# Reading a minibinder interface on a DUF2237 domain-containing protein

Target, a DUF2237 domain-containing protein: MTPLFAAGRNSPGSGRQSHFKLHPTERDTEYVRERNVLGGPLEPCGTEPLTGYYRDGCCSTGPEDLGRHTICAVMTAEFLEHQRSIGNDLLTPVPEYRFPGLLPGDRWCVTALNWLRAHHDGCAAPVVLACTHERTLEVVPLEVLQEHKVDVPDDLANL

Starting binder, a 68-residue minibinder: RTPLEELLESGSNDLAKIIAAASRMVDRGERIEPFYIEVMRFQAAMSPDPELARRLRAVIARAERLNQ

A model of the two together, with the target as the first chain:
């Protein structure tokens, strides 16, 4: 099965193809940044390779992102092989989708359900919680993500 | 690929649709893969609607009995 990465936004004739979210929250134009699973501002996941459903380096999401490419995962050989074995080939480049093929150590915004299947099979990739979008919690419980975190060294002390 | 699997693979949290699709499989005696049972269990646990959660857990129990 081919990875479910979509090319950027399908917005012909519009100005920018920016993938940043604008969320006016008050009486005027102030931004509301998207949130991570910890309730803080969503941090960039990675730019080399350039990741994100919108290929902007962030695990941001929108209504068009049906798979919720919201988990900032650190690739391991085991996770990559697992994903290949279930039909989600993350190793082979697909230039049409601006997908470069991944190597161990790369950070990538993976779909919440594919990550959860790896967790089910004992092969979950490590997760960067600060870079993982809060909508992940619609599919994966926070305590499951926390079992695999590689950031937030004192989260247990304060929460 | 079953309609239930497609629904869950899309990341849906529409419990009414999930219950309907899973019930159809169970009513026909069709096996639901253990991974998708776990996905449904998480959906039931995270649901703010206690009636839908209870109904989903009941369908899950039926599915588990068919697998055994």
């Amino acid at each position: 099965m081919t990875p479910l990465f979509a090319a950027g936004r399908n917005s012909p004739g519009s100005g920018r193809q920016s993938h940043f979210k604008l969320h006016p929250t008050e009486r005027d134009t102030e931004y509301v940044r998207e949130r991570n699973v910890l309730g803080g501002p969503l941090e960039p996941c990675g730019t080399e390779p350039l990741t994100g459903y919108y290929r902007d380096g962030c695990c941001s999401t929108g209504p068009e992102d049906l798979g919720r490419h919201t988990i900032c995962a650190v690739m391991t050989a085991e996770f990559l092989e697992h994903q290949r074995s279930i039909g989600n080939d993350l190793l082979t480049p697909v230039p049409e989708y601006r997908f470069p093929g991944l190597l161990p150590g790369d950070r990538w915004c993976v779909t919440a359900l594919n990550w959860l299947r790896a967790h089910h099979d004992g092969c979950a990739a490590p997760v960067v919680l600060a870079c993982t979008h809060e909508r992940t919690l619609e599919v994966v419980p926070l305590e499951v993500l926390q079992e695999h975190k590689v950031d937030v060294p004192d989260d247990l002390a304060n929460l | 690929r079953t309609p239930l699997e497609e629904l869950l693979e899309s990341g849906s949290n529409d419990l009414a649709k999930i219950i309907a699709a899973a019930s159809r499989m169970v009513d026909r005696g069709e096996r639901i893969e253990p991974f998708y049972i776990e996905v449904m269990r998480f959906q039931a646990a995270m649901s703010p609607d206690p009636e839908l959660a209870r109904r989903l857990r009941a369908v899950i129990a039926r599915a588990e009995r068919l697998n055994q």

The target site combines helical residues L113, N114, L116, R117, H120, L137, E138 and V139 with loop residues L66, R68, V140 and P141.

Binder helix 3 supplies most of the starting interface. Its F35, V39, F42 and M46 pack against the target, while Y36, E38 and Q43 form hydrogen bonds. Binder E9 and E33 form salt bridges with target R117, and the backbone of binder G11 hydrogen-bonds to target R68.

Every structure and every effect on binding described here comes from computation, not experiment. All substitutions are in the binder, and each variant is compared with the baseline, the best design so far.

## 1. F35L

Q: What happens when leucine replaces F35 in helix 3?

A: F35L is strongly disfavored by the calculation. The original ring packs against target L113, L116, R117 and H120, whereas the variant cannot be placed reliably on the target. Leucine is hydrophobic too, but it probably lacks the broad, flat surface needed to span this patch.

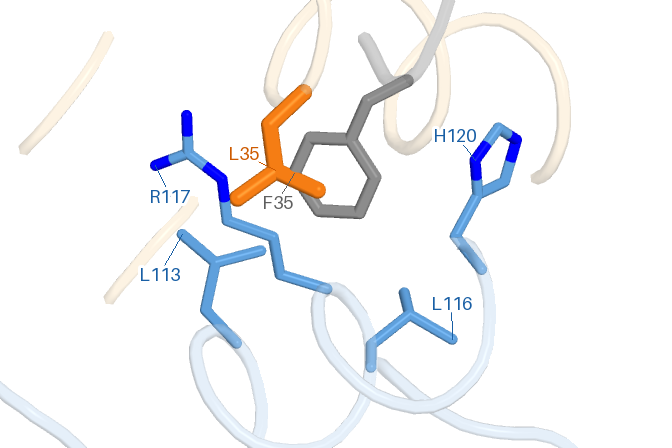
F35L beside target L113, L116, R117 and H120, with the old side chain in gray, the new one in orange and target residues in blue. Only one of the repeated predictions is pictured each time, with dashes for its possible hydrogen bonds; some don't hold up in repeat predictions, and the text doesn't count them.

## 2. E38R

Q: How does reversing the charge at helix 3 position 38 play out?

A: E38R is expected to hurt considerably. Binder E38 hydrogen-bonds to target H120, and with arginine there the binding geometry becomes uncertain. A long, positive side chain may be a poor neighbor for a target helix that also carries R117.

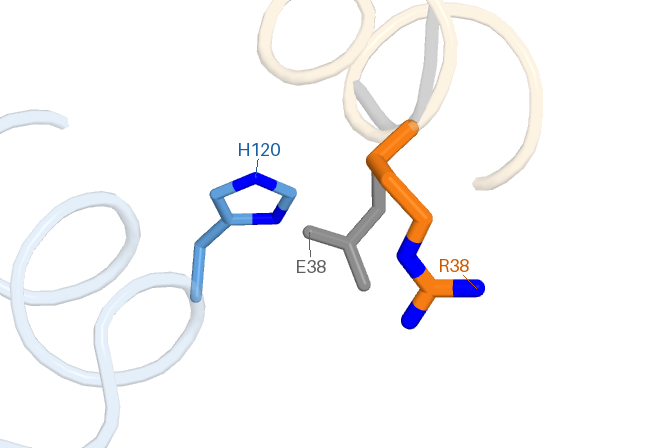
E38R near target H120, with the variant overlaid on the earlier design's pose.

## 3. K17E/E33D/M46R

Q: What follows from changing helix 2, a loop and helix 3 together?

A: The predicted effect of K17E/E33D/M46R is positive, and this becomes the baseline. Position 17 has no persistent target contact in either form. In the loop, the shorter D33 keeps the salt bridge to target R117. M46 lay against target V139 and P141, while R46 lies against target E138, where its positive charge may be welcome.

Binder F42 also trades target L116 for V139 and V140, keeping P141. Binder E38 loses its hydrogen bond to target H120, so that bond appears dispensable. No single substitution can take the credit.

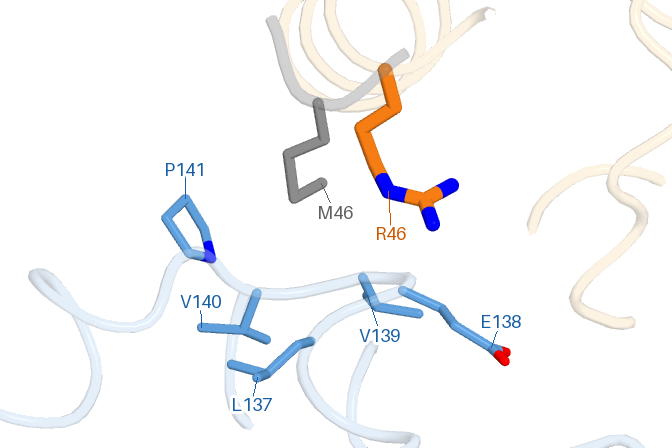
M46R beside target residues L137 through P141.

## 4. F35Q/F42M/R46H

Q: What is the effect of replacing both phenylalanines and R46 along helix 3?

A: F35Q/F42M/R46H has a large negative predicted effect, and no dependable complex emerges. Polar glutamine replaces the ring on the target L113/L116 patch, flexible methionine replaces the ring on target V139, V140 and P141, and histidine shortens the side chain next to target E138. Losing both rings is a plausible cause, though the individual effects are not separated.

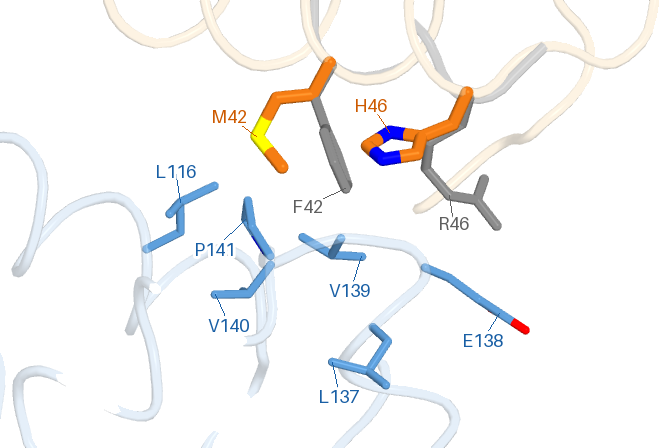
F42M and R46H near target L116 and L137 through P141, with the variant overlaid on the earlier pose.

## 5. S10P/D33E/Q43H

Q: How does the binder fare with a proline ending helix 1 and changes at 33 and 43?

A: The calculation strongly disfavors S10P/D33E/Q43H. In the baseline, S10 grazes target L66, D33 pairs with target R117, and Q43 has slight contact with target E138. The variant has no trustworthy placement. E33 forms the same salt bridge in the starting design, and the other contacts are light, so the contacts alone do not explain the drop.

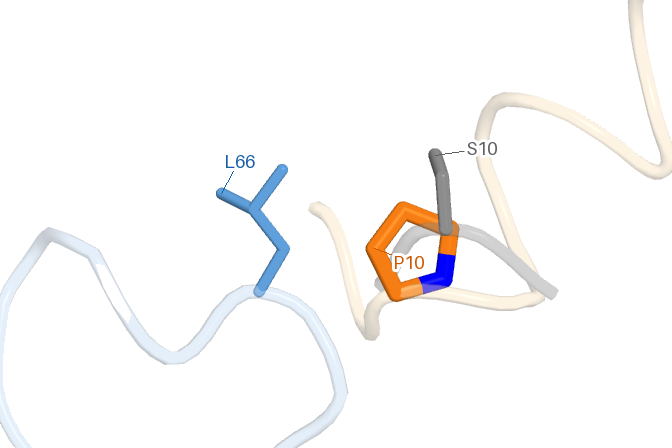
S10P near target L66.

## 6. F35Y/F42R/R46M

Q: What if helix 3 takes tyrosine at 35, arginine at 42 and its original methionine at 46?

A: F35Y/F42R/R46M is expected to hurt a great deal, and the model cannot settle on a bound arrangement. The variant adds a hydroxyl to the ring on target L113 and L116, puts a charge where F42 meets target V139, V140 and P141, and removes the arginine beside target E138. The starting design accommodates M46, so suspicion falls mainly on the other two changes.

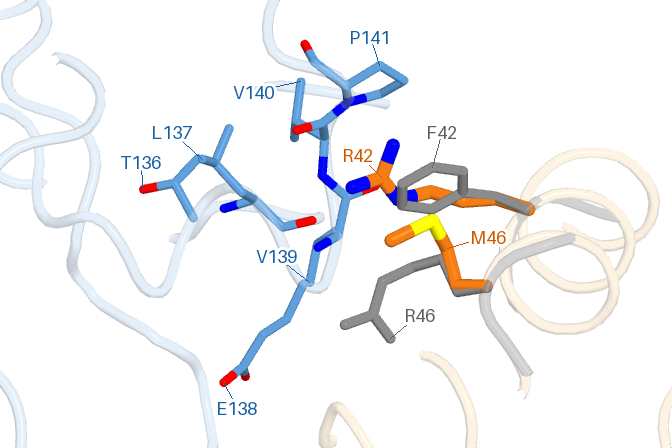
F42R and R46M near target T136 through P141, with the variant overlaid on the earlier pose.

## 7. L8I/E9D/Y36Q

Q: What comes of two conservative changes in helix 1 plus glutamine at 36?

A: For L8I/E9D/Y36Q, the predicted effect is strongly negative, with no reliable docking. In the baseline, L8 brushes target L113, E9 packs against it, and Y36 lightly contacts target R117. Aspartate has less reach than glutamate, and both it and isoleucine favor helices less than the residues they replace. Either property could matter, as could losing the tyrosine ring.

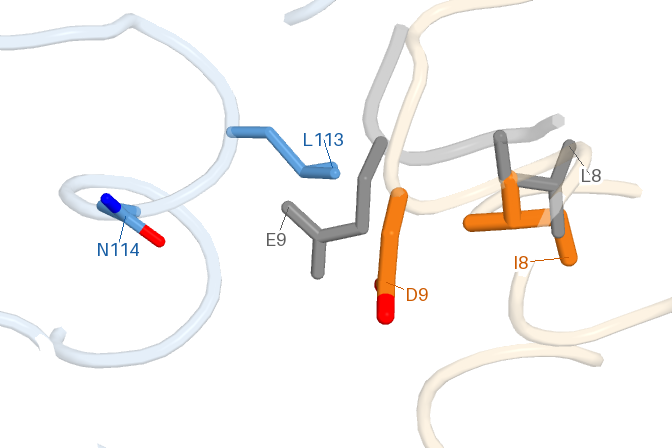
L8I and E9D near target L113 and N114.

## 8. L8P

Q: What does proline do at helix 1 position 8?

A: L8P is heavily disfavored by the calculation. L8 only skims target L113, and P8 makes no lasting contact, yet the whole binder shifts. Binder E9 leaves target L113, G11 loses its hydrogen bond to target R68, and R46 leaves target E138. Binder Y36 and F42 pick up target L113 and E138, respectively. Proline lacks the backbone hydrogen that helical bonding uses, so it may distort helix 1.

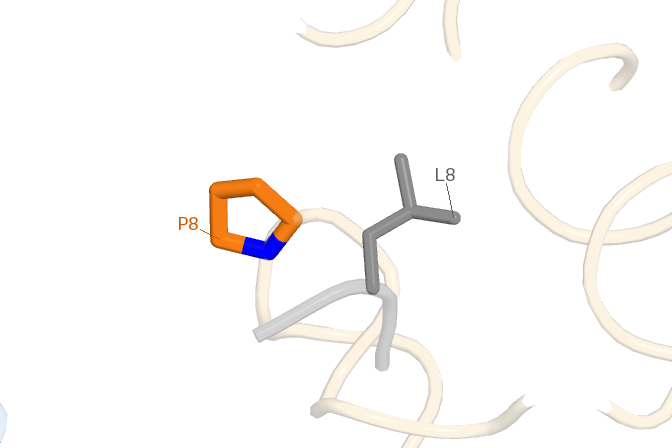
L8P, with the old binder overlaid on the new pose and no target residue close enough to draw.

## 9. F42R

Q: What does arginine at 42 do on its own?

A: F42R has a sharply negative predicted effect. F42 rests on target V139, V140 and P141, and without it the binder's position is unresolved. These nonpolar residues offer a charged group no partner, which likely makes arginine costly even with target E138 nearby. This substitution could by itself account for the result of variant 6.

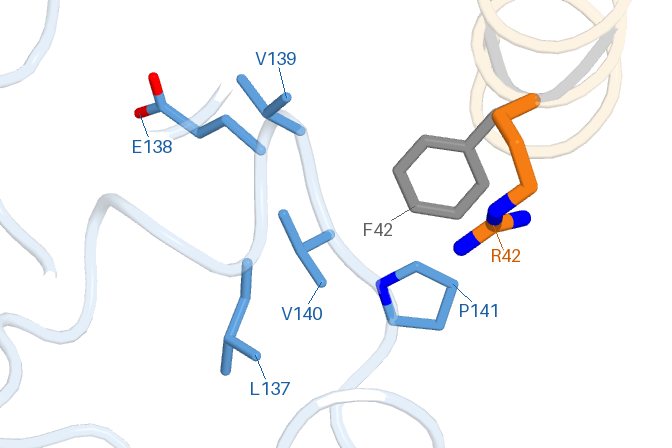
F42R near target L137 through P141, with the variant overlaid on the earlier pose.

## 10. F35Y

Q: How much difference does one hydroxyl on the ring at 35 make?

A: F35Y is expected to hurt badly. The packing against target L113, L116, R117 and H120 gives way to an uncertain complex. The hydroxyl may crowd the site or be buried without a hydrogen-bonding partner. Taken with F35L, this suggests that neither hydrophobicity nor an aromatic ring is enough without the right shape.

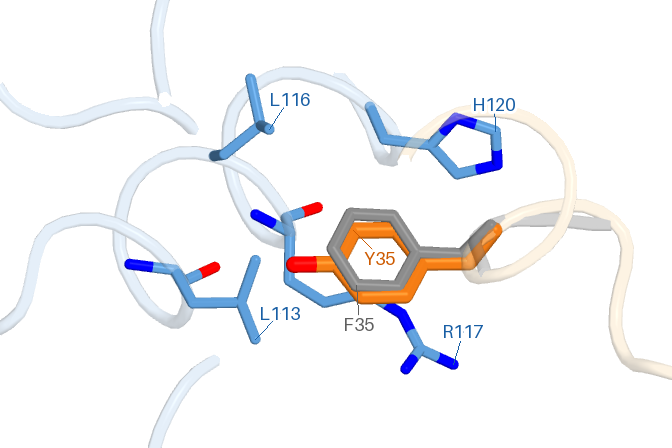
F35Y near target L113, L116, R117 and H120, with the variant overlaid on the earlier pose.

## 11. E9Q/F42I/Q43K

Q: How do a neutral residue at 9, isoleucine at 42 and lysine at 43 work together?

A: The calculation disfavors E9Q/F42I/Q43K by a wide margin and finds no convincing placement. The substitutions affect E9 on target L113, F42 on target V139, V140 and P141, and Q43 at the edge of target E138. Isoleucine stays nonpolar but may be too short to replace the ring. The two accompanying charge changes leave the cause open.

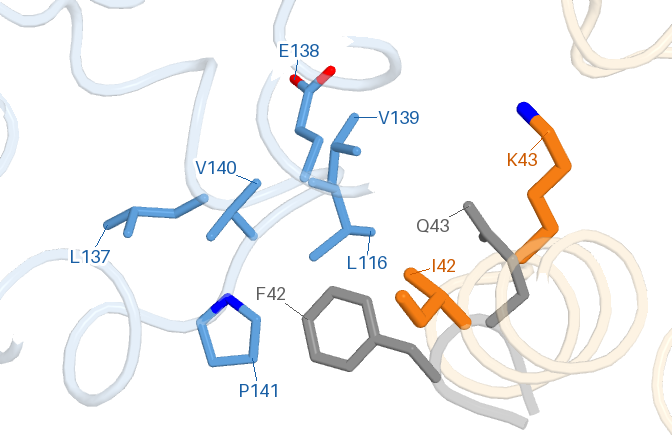
F42I and Q43K near target L116 and L137 through P141.

## 12. N13W/F35V/F42M

Q: What results from tryptophan in the first loop and smaller nonpolar residues at 35 and 42?

A: N13W/F35V/F42M is expected to hurt substantially. N13 only grazes target R68 and E138, while W13 packs against target R68 and V139. Binder E38 also gains target L116. However, V35 keeps only target L116 and R117, losing L113 and H120, and M42 keeps only target P141. The added contacts apparently cannot make up for thinner packing along helix 3.

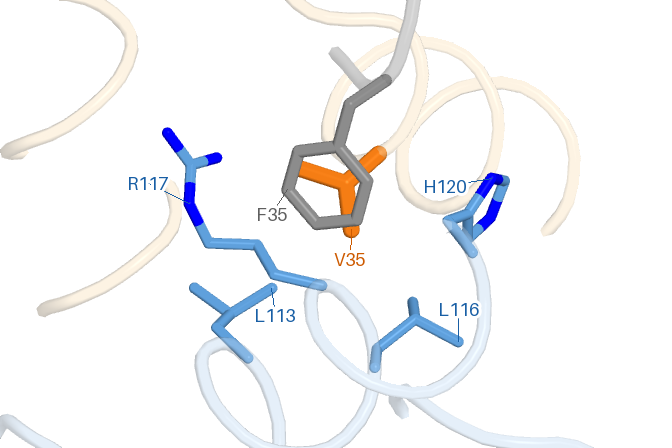
F35V beside target L113, L116, R117 and H120.

## 13. G11A/D33Y/F35Q

Q: What happens when loop positions 11 and 33 change along with F35?

A: The predicted effect of G11A/D33Y/F35Q is negative and large, and the bound geometry is unclear. Alanine may restrict the glycine backbone that hydrogen-bonds to target R68. Tyrosine cannot form D33's salt bridge with target R117, and glutamine is a polar substitute for the ring on target L113 and L116. Any of these could contribute.

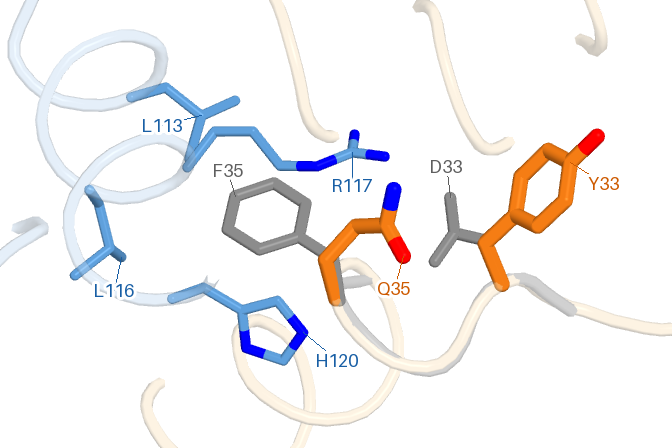
D33Y and F35Q near target L113, L116, R117 and H120, with the variant overlaid on the earlier pose.

## 14. S10P

Q: What does proline at the end of helix 1 do by itself?

A: S10P is favored by the calculation and becomes the baseline. Where S10 just brushes target L66, P10 packs against target R68 and V139. This seems to outweigh losing binder E9's contact with target L113 and G11's hydrogen bond to target R68.

Proline may be easier to accommodate at the helix end than at position 8. The result of variant 5 evidently depends on its other substitutions, alone or combined with proline.

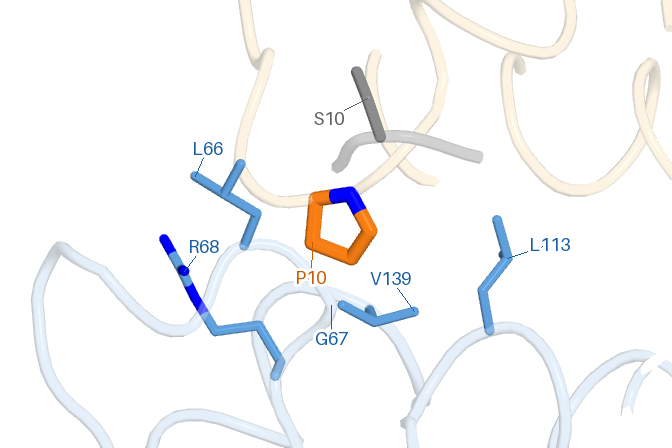
S10P near target L66, G67, R68, L113 and V139, with the old binder overlaid on the new pose.

## 15. P10S/N13L/R31K

Q: What if serine returns at 10 while loop positions 13 and 31 change?

A: P10S/N13L/R31K is expected to help, and it is carried forward as the baseline. Position 10 gives up target R68 and V139 for a light touch on L66. Binder E9 regains target L113, and G11 again hydrogen-bonds to target R68. N13 has no stable contact in the proline design, but L13 packs against target R68 and E138, perhaps along their nonpolar stems. Neither R31 nor K31 holds a target contact.

L13 is thus a plausible source of the gain, although it is never tested alone.

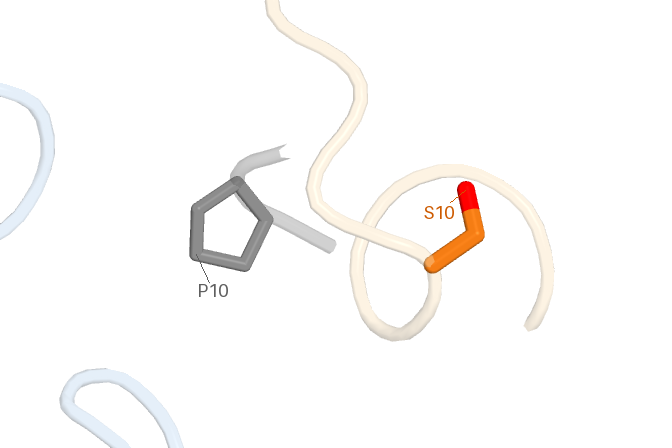
P10S, with the old binder overlaid on the new pose and no target residue close enough to draw.

## 16. G11W/V39L/F42S

Q: How does the interface respond to larger residues at 11 and 39 and a smaller one at 42?

A: G11W/V39L/F42S is strongly disfavored by the calculation, which yields no credible complex. Tryptophan may strain the loop where G11 bonds to target R68, and leucine may crowd V39's place against target L113. Serine is probably too small and polar to cover target V139, V140 and P141. Their separate contributions are unknown.

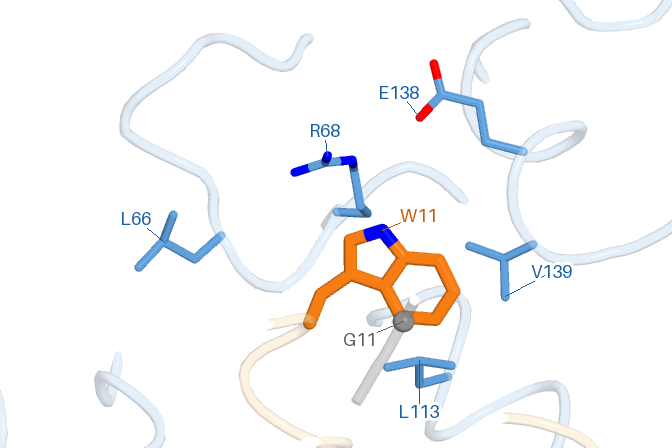
G11W near target L66, R68, L113, E138 and V139.

## 17. F42R

Q: How does arginine at 42 fare with L13 and K31 present?

A: Here too, F42R is expected to hurt severely. F42 still covers target V139, V140 and P141 in this baseline, and replacing it again leaves the binder without a well-defined position. The extra packing from L13 does not appear to offset putting a charge on this nonpolar patch.

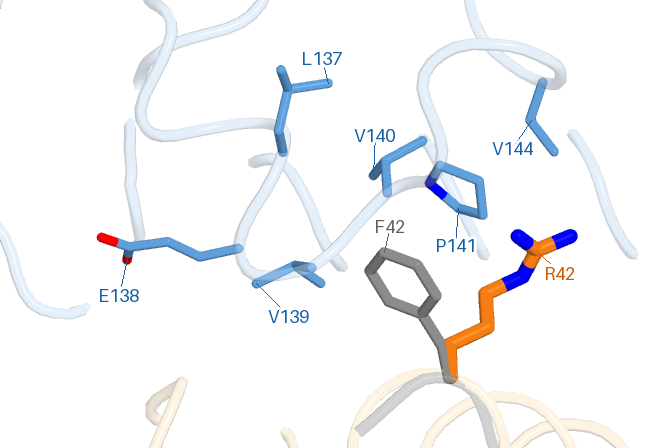
F42R near target L137 through P141 and V144, with the variant overlaid on the earlier pose.

## The resulting design

The best design overall is variant 15, which differs from the start by N13L/K17E/R31K/E33D/M46R. The calculation strongly favors it over the starting binder and models its interface with confidence.

Final binder: RTPLEELLESGSLDLAEIIAAASRMVDRGEKIDPFYIEVMRFQAARSPDPELARRLRAVIARAERLNQ

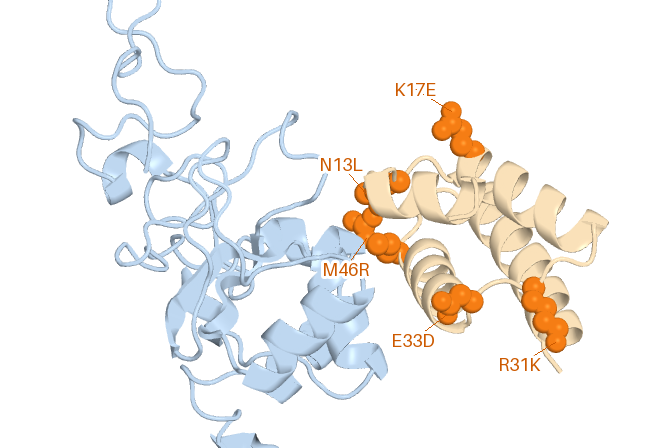
The whole final complex, with the target in pale blue, the binder in pale orange and side chains that differ from the start as orange spheres.

## What this target wants from a binder

The predictions favor two phenylalanines on binder helix 3: F35 against target L113, L116, R117 and H120, and F42 against target V139, V140 and P141. Binder V39 and E9 add packing against target L113.

Around this core, the favored design has an acidic residue at 33 for target R117, Q43 hydrogen-bonding to the backbone of target E138, and R46 lying against that same glutamate. In the first loop, G11 offers its backbone to target R68, and nonpolar L13 covers target R68 and E138. P10 offers another way to pack in this region. Support for D33, R46 and L13 comes only from combined substitutions.

The predictions most clearly advise against leucine or tyrosine at 35, arginine at 38 or 42, and proline at 8. Every variant that replaces either phenylalanine is strongly disfavored, so the calculations favor keeping both rings and seeking gains around them.